The target is a bacterial cupin domain protein, a member of a family built around a small β-barrel. Its binding site consists mostly of loops, rich in glycine and proline, with contributions from strands and a helix.

Target sequence: METQVFKAQEKESKTFDGGPARGVTGRILIGRETGAENFCMRLFELAPEGHTPSHTHDWEHEIFFHEGQGEILANGTWTPVAKGSVAFVPGGVPHQIRNTGTAPLTFVCLVPKGAPEL

The starting design is a helical minibinder of 91 residues: HHHHRENYTGRERSIFNNMANYVMRILYAYMYDNRIPFTDKDLEELEEIAEDRIEDIMAEYPGDEDKQWEKVIELVEILKEEIEEEDRRRR

Computed backbone of the complex, before any changes:
């Protein structure tokens, strides 16, 4: 297998907008389709006032906030995040991310192999 | 099998896509968390079932996105039960 280099925009996006989610766009950047064996890298963008569903899963998340401003809810506490913030969400911890700014909130999120990729 | 969503307007297509994406994300997470084994073909079949059910919901409540979402959230719980029943049959 060769090293693969590509732009994030080459990956297909899925939108989650309505019901429990608002203004969420997600892309699988690197995962099973790429041949990755250990973790899956996703790119998420939340529109202004956008939010993910509130959910709990057995897998952990490693998160790097690339652009924008928002908050992450974990263990009942909303914590501010912005460009350069990092977050670790252990498995089994309820969490939700929301955009509190006026520009898109963009973050990279890694999950273990075998977890749902998007 | 051809679905009526091929004739959706841009708005209808957006609503449908958001609902389908939501349903599949929740069901995938459910199967993962409950250690329910599935293949890529199982996922394709589940997605087709979900899409057909969402089409029916959208047709039953035309123009009422709030009601449609209420029914889609209920659909997720119904599909979880069907997944559990299929899993028991396979054991």
């Amino acid at each position: 297998m060769e090293t693969q280099v590509f732009k994030a925009q080459e990956k297909e996006s899925k939108t989650f907008d309505g019901g429990p989610a608002r203004g969420v766009t997600g892309r699988i950047l690197i995962g099973r389709e790429t041949g990755a064996e250990n973790f899956c890298m996703r790119l998420f963008e939340l529109a202004p006032e956008g939010h993910t569903p509130s959910h709990t899963h057995d897998w952990e998340h490693e998160i790097f906030f690339h652009e924008g401003q928002g908050e992450i809810l974990a263990n009942g506490t909303w914590t501010p995040v912005a460009k350069g913030s990092v977050a670790f969400v252990p498995g089994g911890v309820p969490h939700q991310i929301r955009n509190t700014g006026t520009a898109p909130l963009t973050f990279v999120c890694l999950v273990p192999k075998g977890a749902p990729e998007l | 099998h051809h679905h009526h969503r091929e004739n959706y307007t841009g708005r209808e297509r957006s609503i449908f896509n958001n609902m389908a994406n939501y349903v599949m994300r929740i069901l995938y997470a459910y199967m993962y968390d409950n250690r329910i084994p599935f293949t890529d073909k199982d996922l394709e079949e589940l997605e087709e079932i979900a899409e057909d059910r969402i089409e029916d919901i959208m047709a039953e409540y035309p123009g009422d996105e709030d009601k449609q979402w209420e029914k889609v959230i209920e659909l997720v719980e119904i599909l979880k039960e069907e997944i559990e029943e299929e899993d028991r049959r396979r054991r």

The binder's first helix runs across the site, from target residues K14 through P20 to H55, H57, D58 and W59 and the nearby G114 to L118 stretch. Its second helix reaches target R32, and its third rests against target G18, G19 and P20. All structures and binding effects here come from computational prediction, not from experiments. Each candidate is made from, and compared with, the best design so far, called the parent.

The D33→A candidate looks like a worse binder than the parent in the prediction. Binder D33, on the first helix, lies against target H57 and hydrogen bonds to the backbone of target D58. Alanine's side chain cannot form that bond, which may explain the loss, although the candidate has no reliable bound structure to inspect.

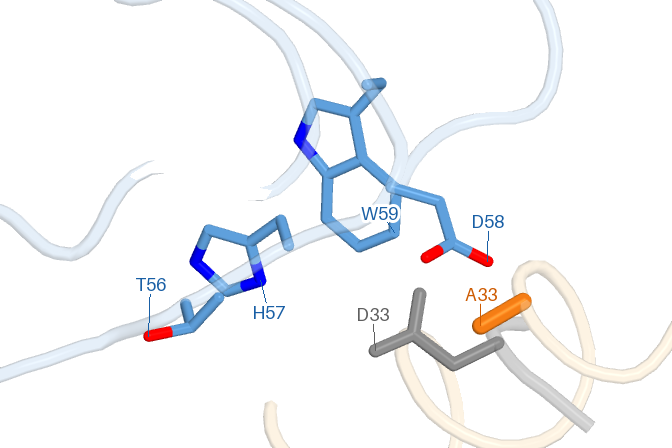
Binder D33→A near target H57, D58 and W59, with the old side chain gray, the new one orange and target residues blue. Only one of the repeated predictions is pictured each time, with dashes for its possible hydrogen bonds; a bond that most other predictions lack is treated as absent in the text.

Introduced into the parent, D33→N produces a predicted loss in binding. The aspartate sits close to the negative charge of target D58, so a neutral amide of similar shape might seem a natural replacement. Yet the binder's placement becomes uncertain, suggesting that the carboxylate contributes more than the repulsion costs.

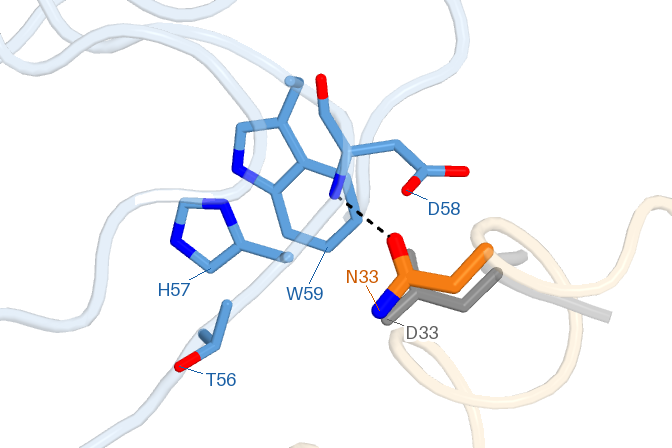
Binder D33→N beside target T56, H57, D58 and W59.

With A29→L, the modelled binder underperforms the parent. Binder A29 lies one helical turn from D33, its methyl group against the indole of target W59. Leucine is also hydrophobic but needs more room. No dependable complex emerges, so crowding is only an inference.

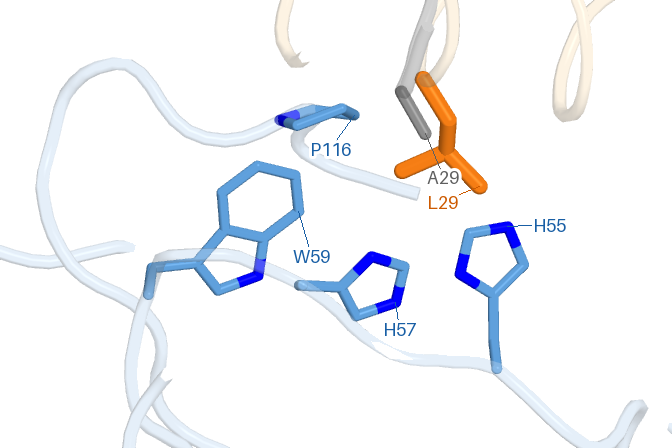
Binder A29→L among target H55, H57, W59 and P116.

Predicted binding after N21→Y is reduced. On the first helix, binder N21 touches target K14 and F16 and hydrogen bonds to the backbone of target T15. A short amide suits an exposed strand backbone, and the much longer tyrosine probably cannot reproduce that geometry. Its own contacts remain unresolved.

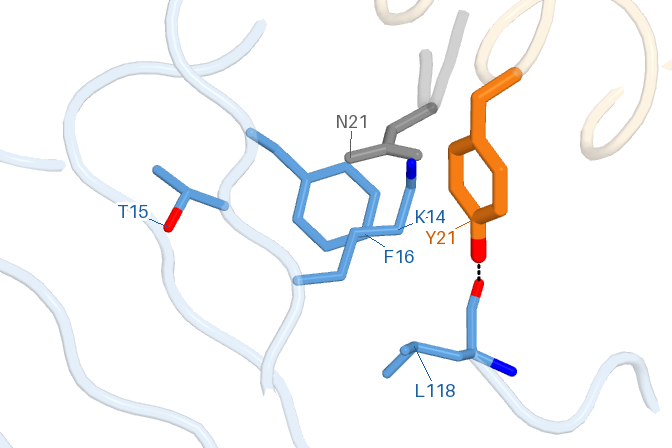
Binder N21→Y alongside target K14, T15 and F16.

Set against the parent, the D40→P candidate is expected to bind about equally well. Binder D40, in the second helix, forms a salt bridge with target R32, whereas proline makes no lasting contact. The bridge appears dispensable, perhaps because water competes well for charged groups. With no gain, the parent keeps D40.

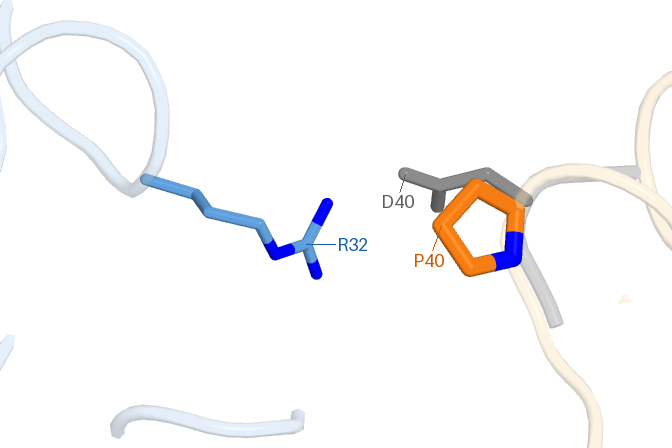
Binder D40→P with target R32.

For this binder, A29→P is predicted to hinder binding. Alanine's fit against target W59 gives way to an uncertain arrangement. Proline lacks the backbone NH that a helix uses for hydrogen bonding, so it may distort the first helix just where it meets the target. The starting design remains the parent.

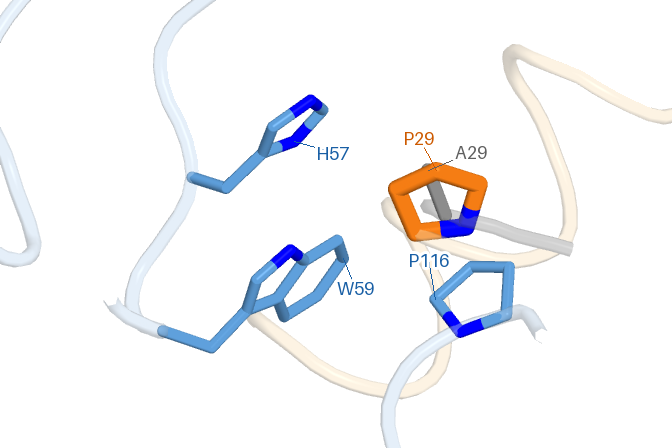
Binder A29→P near target H57, W59 and P116.

The R25→Y candidate looks like a far better binder than the parent in the prediction. Binder R25, on the first helix, contacts target F16 and L118, hydrogen bonding to target H55 and the L118 backbone. Tyrosine instead settles against target H55, W59 and P116, while the salt bridge between binder R35 and target D58 disappears. An aromatic ring plausibly suits this cluster of rings well enough to outweigh the lost polar interactions. This candidate becomes the parent.

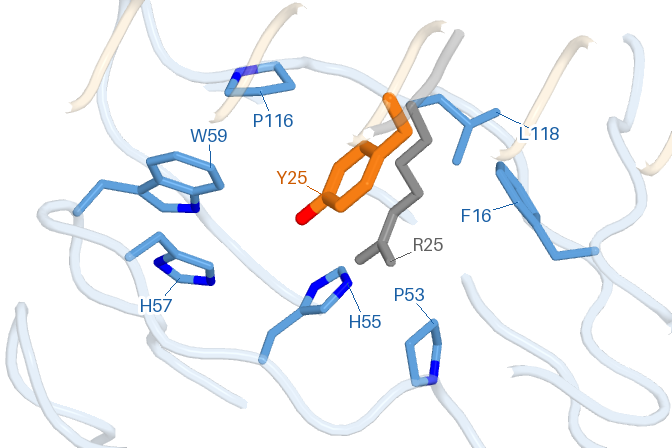
Binder R25→Y among target F16, H55, W59, P116 and L118.

Introduced together, Y22→A and Y28→V produce a large loss in computed binding. Both positions are on the first helix: binder Y22 covers target P20, while binder Y28 meets target P116 and hydrogen bonds to the backbone of target G114. Aromatic faces often pair well with proline, and both are removed here. The candidate cannot be placed reliably, and neither substitution can be blamed individually.

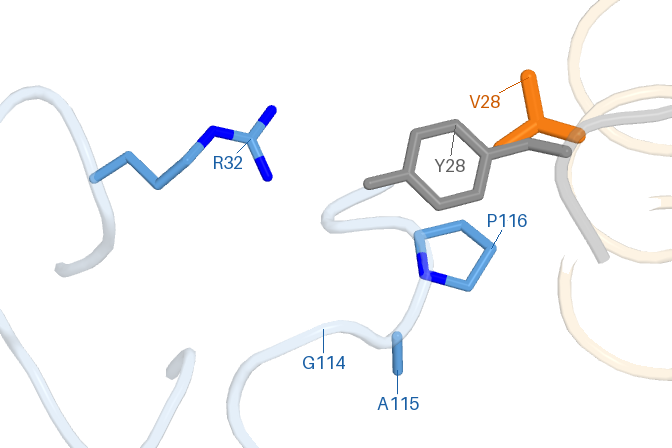
Binder Y28→V near target G114, A115 and P116.

With D33→R, the modelled binder falls far short of the parent. Arginine might be expected to pair with target D58, but no trustworthy complex supports that idea. The parent's aspartate fits against target H57 and D58 and bonds to the latter's backbone, and this short-range fit seems to matter more than opposite charge.

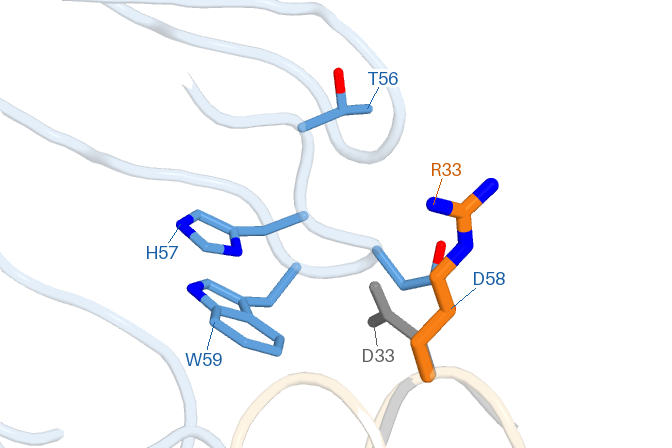
Binder D33→R beside target H57, D58 and W59.

Predicted binding after W69→N is sharply reduced. Binder W69, on the third helix, spreads over target G18, G19 and P20. Glycines leave the backbone accessible to a broad, flat ring, and a small polar asparagine probably cannot cover it. Where this candidate would sit is unclear.

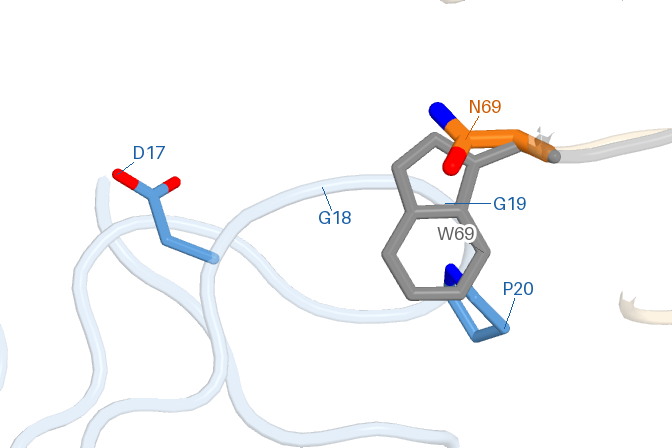
Binder W69→N, laid onto the earlier design's pose, by target G18, G19 and P20.

Compared with the parent, the A29→F candidate is expected to bind far more weakly. Phenylalanine could in principle stack with target W59, but alanine already reaches that residue with a methyl group alone. As with leucine, no convincing complex forms, consistent with too little space.

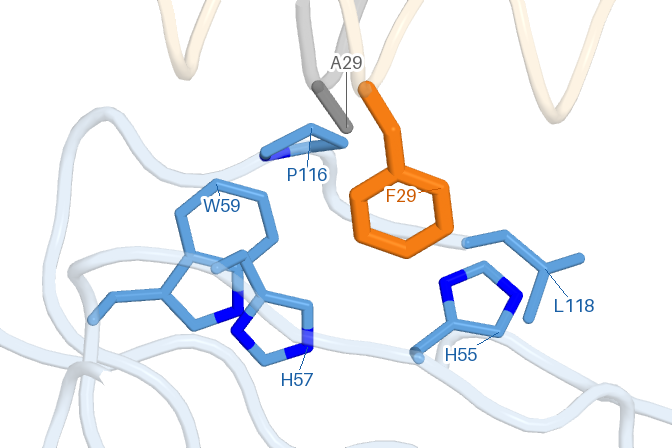
Binder A29→F among target H55, H57, W59 and P116.

For this binder, N18→Y combined with A29→F is predicted to hinder binding severely. Binder N18, on the first helix, hydrogen bonds to target T15 and the backbone of target D17, while binder A29 touches target W59. The new contacts cannot be established. Since A29→F is very damaging alone, the pair says little about position 18.

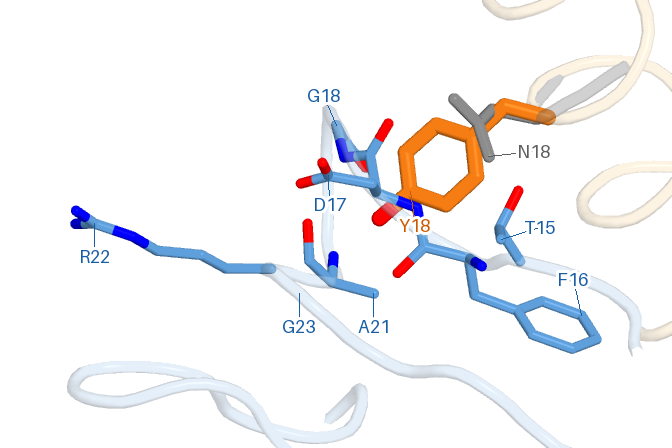
Binder N18→Y, laid onto the earlier design's pose, near target T15, F16 and D17.

The D33→H candidate looks like a far worse binder than the parent when modelled. Histidine can form hydrogen bonds, but its ring may not fit where aspartate meets target H57 and the D58 backbone. Again the bound arrangement is uncertain, and the parent still carries only R25→Y.

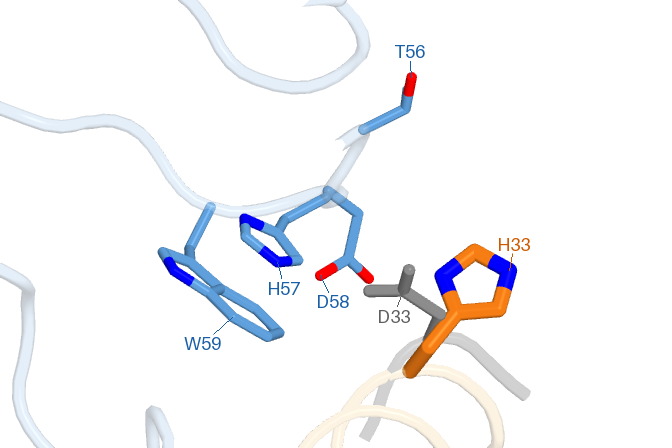
Binder D33→H next to target T56, H57, D58 and W59.

Introduced into the parent, F38→Y and I73→L produce a predicted gain in binding. In a binder loop, F38 has no persistent target contact, and tyrosine only grazes target G114. On the third helix, leucine rests against target P20, which isoleucine merely brushes, and binder Y22 gains contact with target P53. Snugger packing around these prolines is a plausible cause, but the two substitutions' effects cannot be separated. Both pass into the new parent.

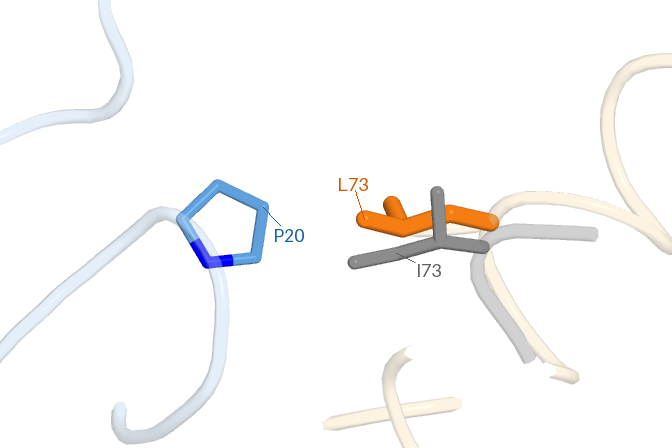
Binder I73→L with target P20.

With Y28→Q, the modelled binder outperforms the parent. In that parent, binder Y28 lies against target A115 and P116. Glutamine retains only the P116 contact, while binder Y32, a turn along the helix, gains contact with target D58. A slimmer, flexible side chain may let its neighbor settle better, and a ring appears unnecessary at position 28. Q28 is carried forward.

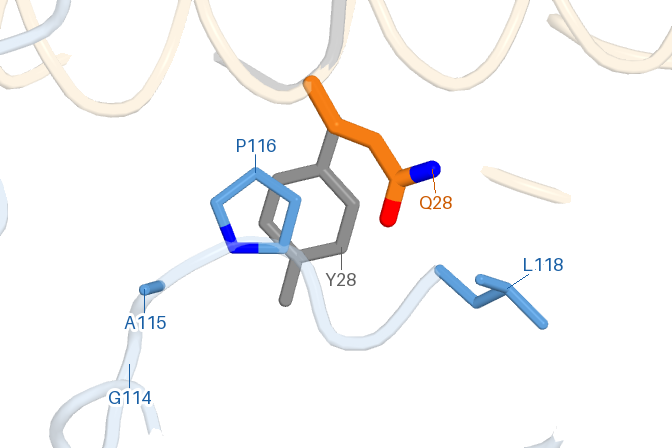
Binder Y28→Q near target G114, A115, P116 and L118.

Predicted binding after A29→Y is greatly reduced. Where alanine touches target W59, tyrosine also reaches target H55, H57 and P116. Its neighbors change too: binder Y25 trades target P116 for F16, and binder Y32 loses target D58. The ring seems to win its contacts by disturbing the surrounding fit, a reminder that touching more of the target need not help.

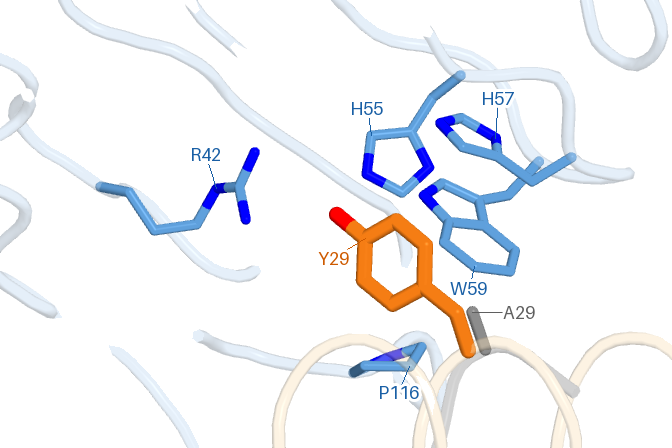
Binder A29→Y among target H55, H57, W59 and P116.

Against the parent, the candidate carrying N18→K and Y25→Q is expected to bind far more weakly. It gives up both the amide that bonds to target T15 and D17 and the ring that lies against target H55 and P116. Either loss could matter, and with no credible bound structure their shares remain unknown.

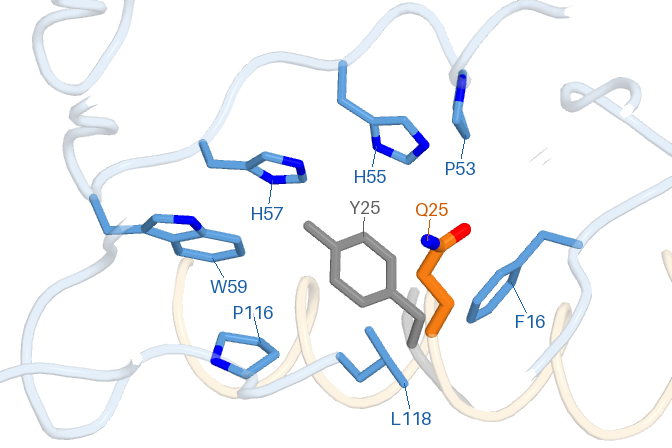
Binder Y25→Q among target F16, H55, W59 and P116.

For this binder, Y38→R is roughly neutral for predicted binding. The loop tyrosine only skims target G114, whereas arginine hydrogen bonds to its backbone. The cost of restraining and desolvating a flexible side chain may offset that bond. The parent keeps Y38.

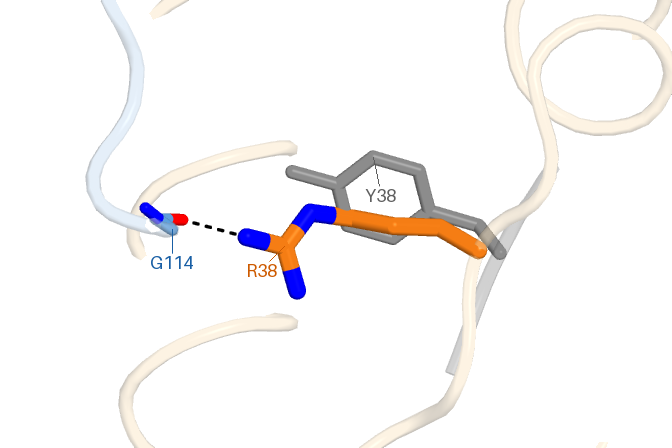
Binder Y38→R with target G114.

The best design overall carries R25→Y, Y28→Q, F38→Y and I73→L. Its interface is modelled with confidence, and it is predicted to bind far better than the starting design.

Final sequence: HHHHRENYTGRERSIFNNMANYVMYILQAYMYDNRIPYTDKDLEELEEIAEDRIEDIMAEYPGDEDKQWEKVLELVEILKEEIEEEDRRRR

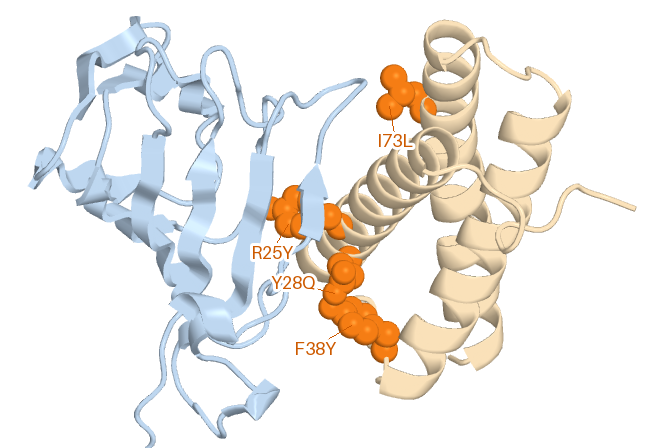
The whole final complex, with the target pale blue, the binder pale orange and side chains that differ from the start as orange spheres.

Against this target, the predictions favor a closely fitted first helix. They prefer tyrosine to arginine at binder position 25, facing target H55 and P116, and glutamine to tyrosine at 28. Position 29 favors a small, helix-friendly alanine against target W59. Position 33 favors aspartate at the backbone of target D58, despite the nearby negative charge. Binder N21 supplies a short amide for the target's strand, and binder N18 bonds nearby, though its importance is not tested alone. Binder I26 and Y32 complete this face, against target H55 and W59 respectively, without being varied.

Around target G18 to P20, the predictions favor broad nonpolar cover from binder W69, supported by Y22 and L73, with the benefit of L73 seen only alongside Y38. The salt bridge from binder position 40 and an extra hydrogen bond from 38 appear to matter little. The changes they discourage are bulk or proline at binder position 29, a large ring at 21, a small polar residue at 69, and replacing D33 on the strength of charge alone.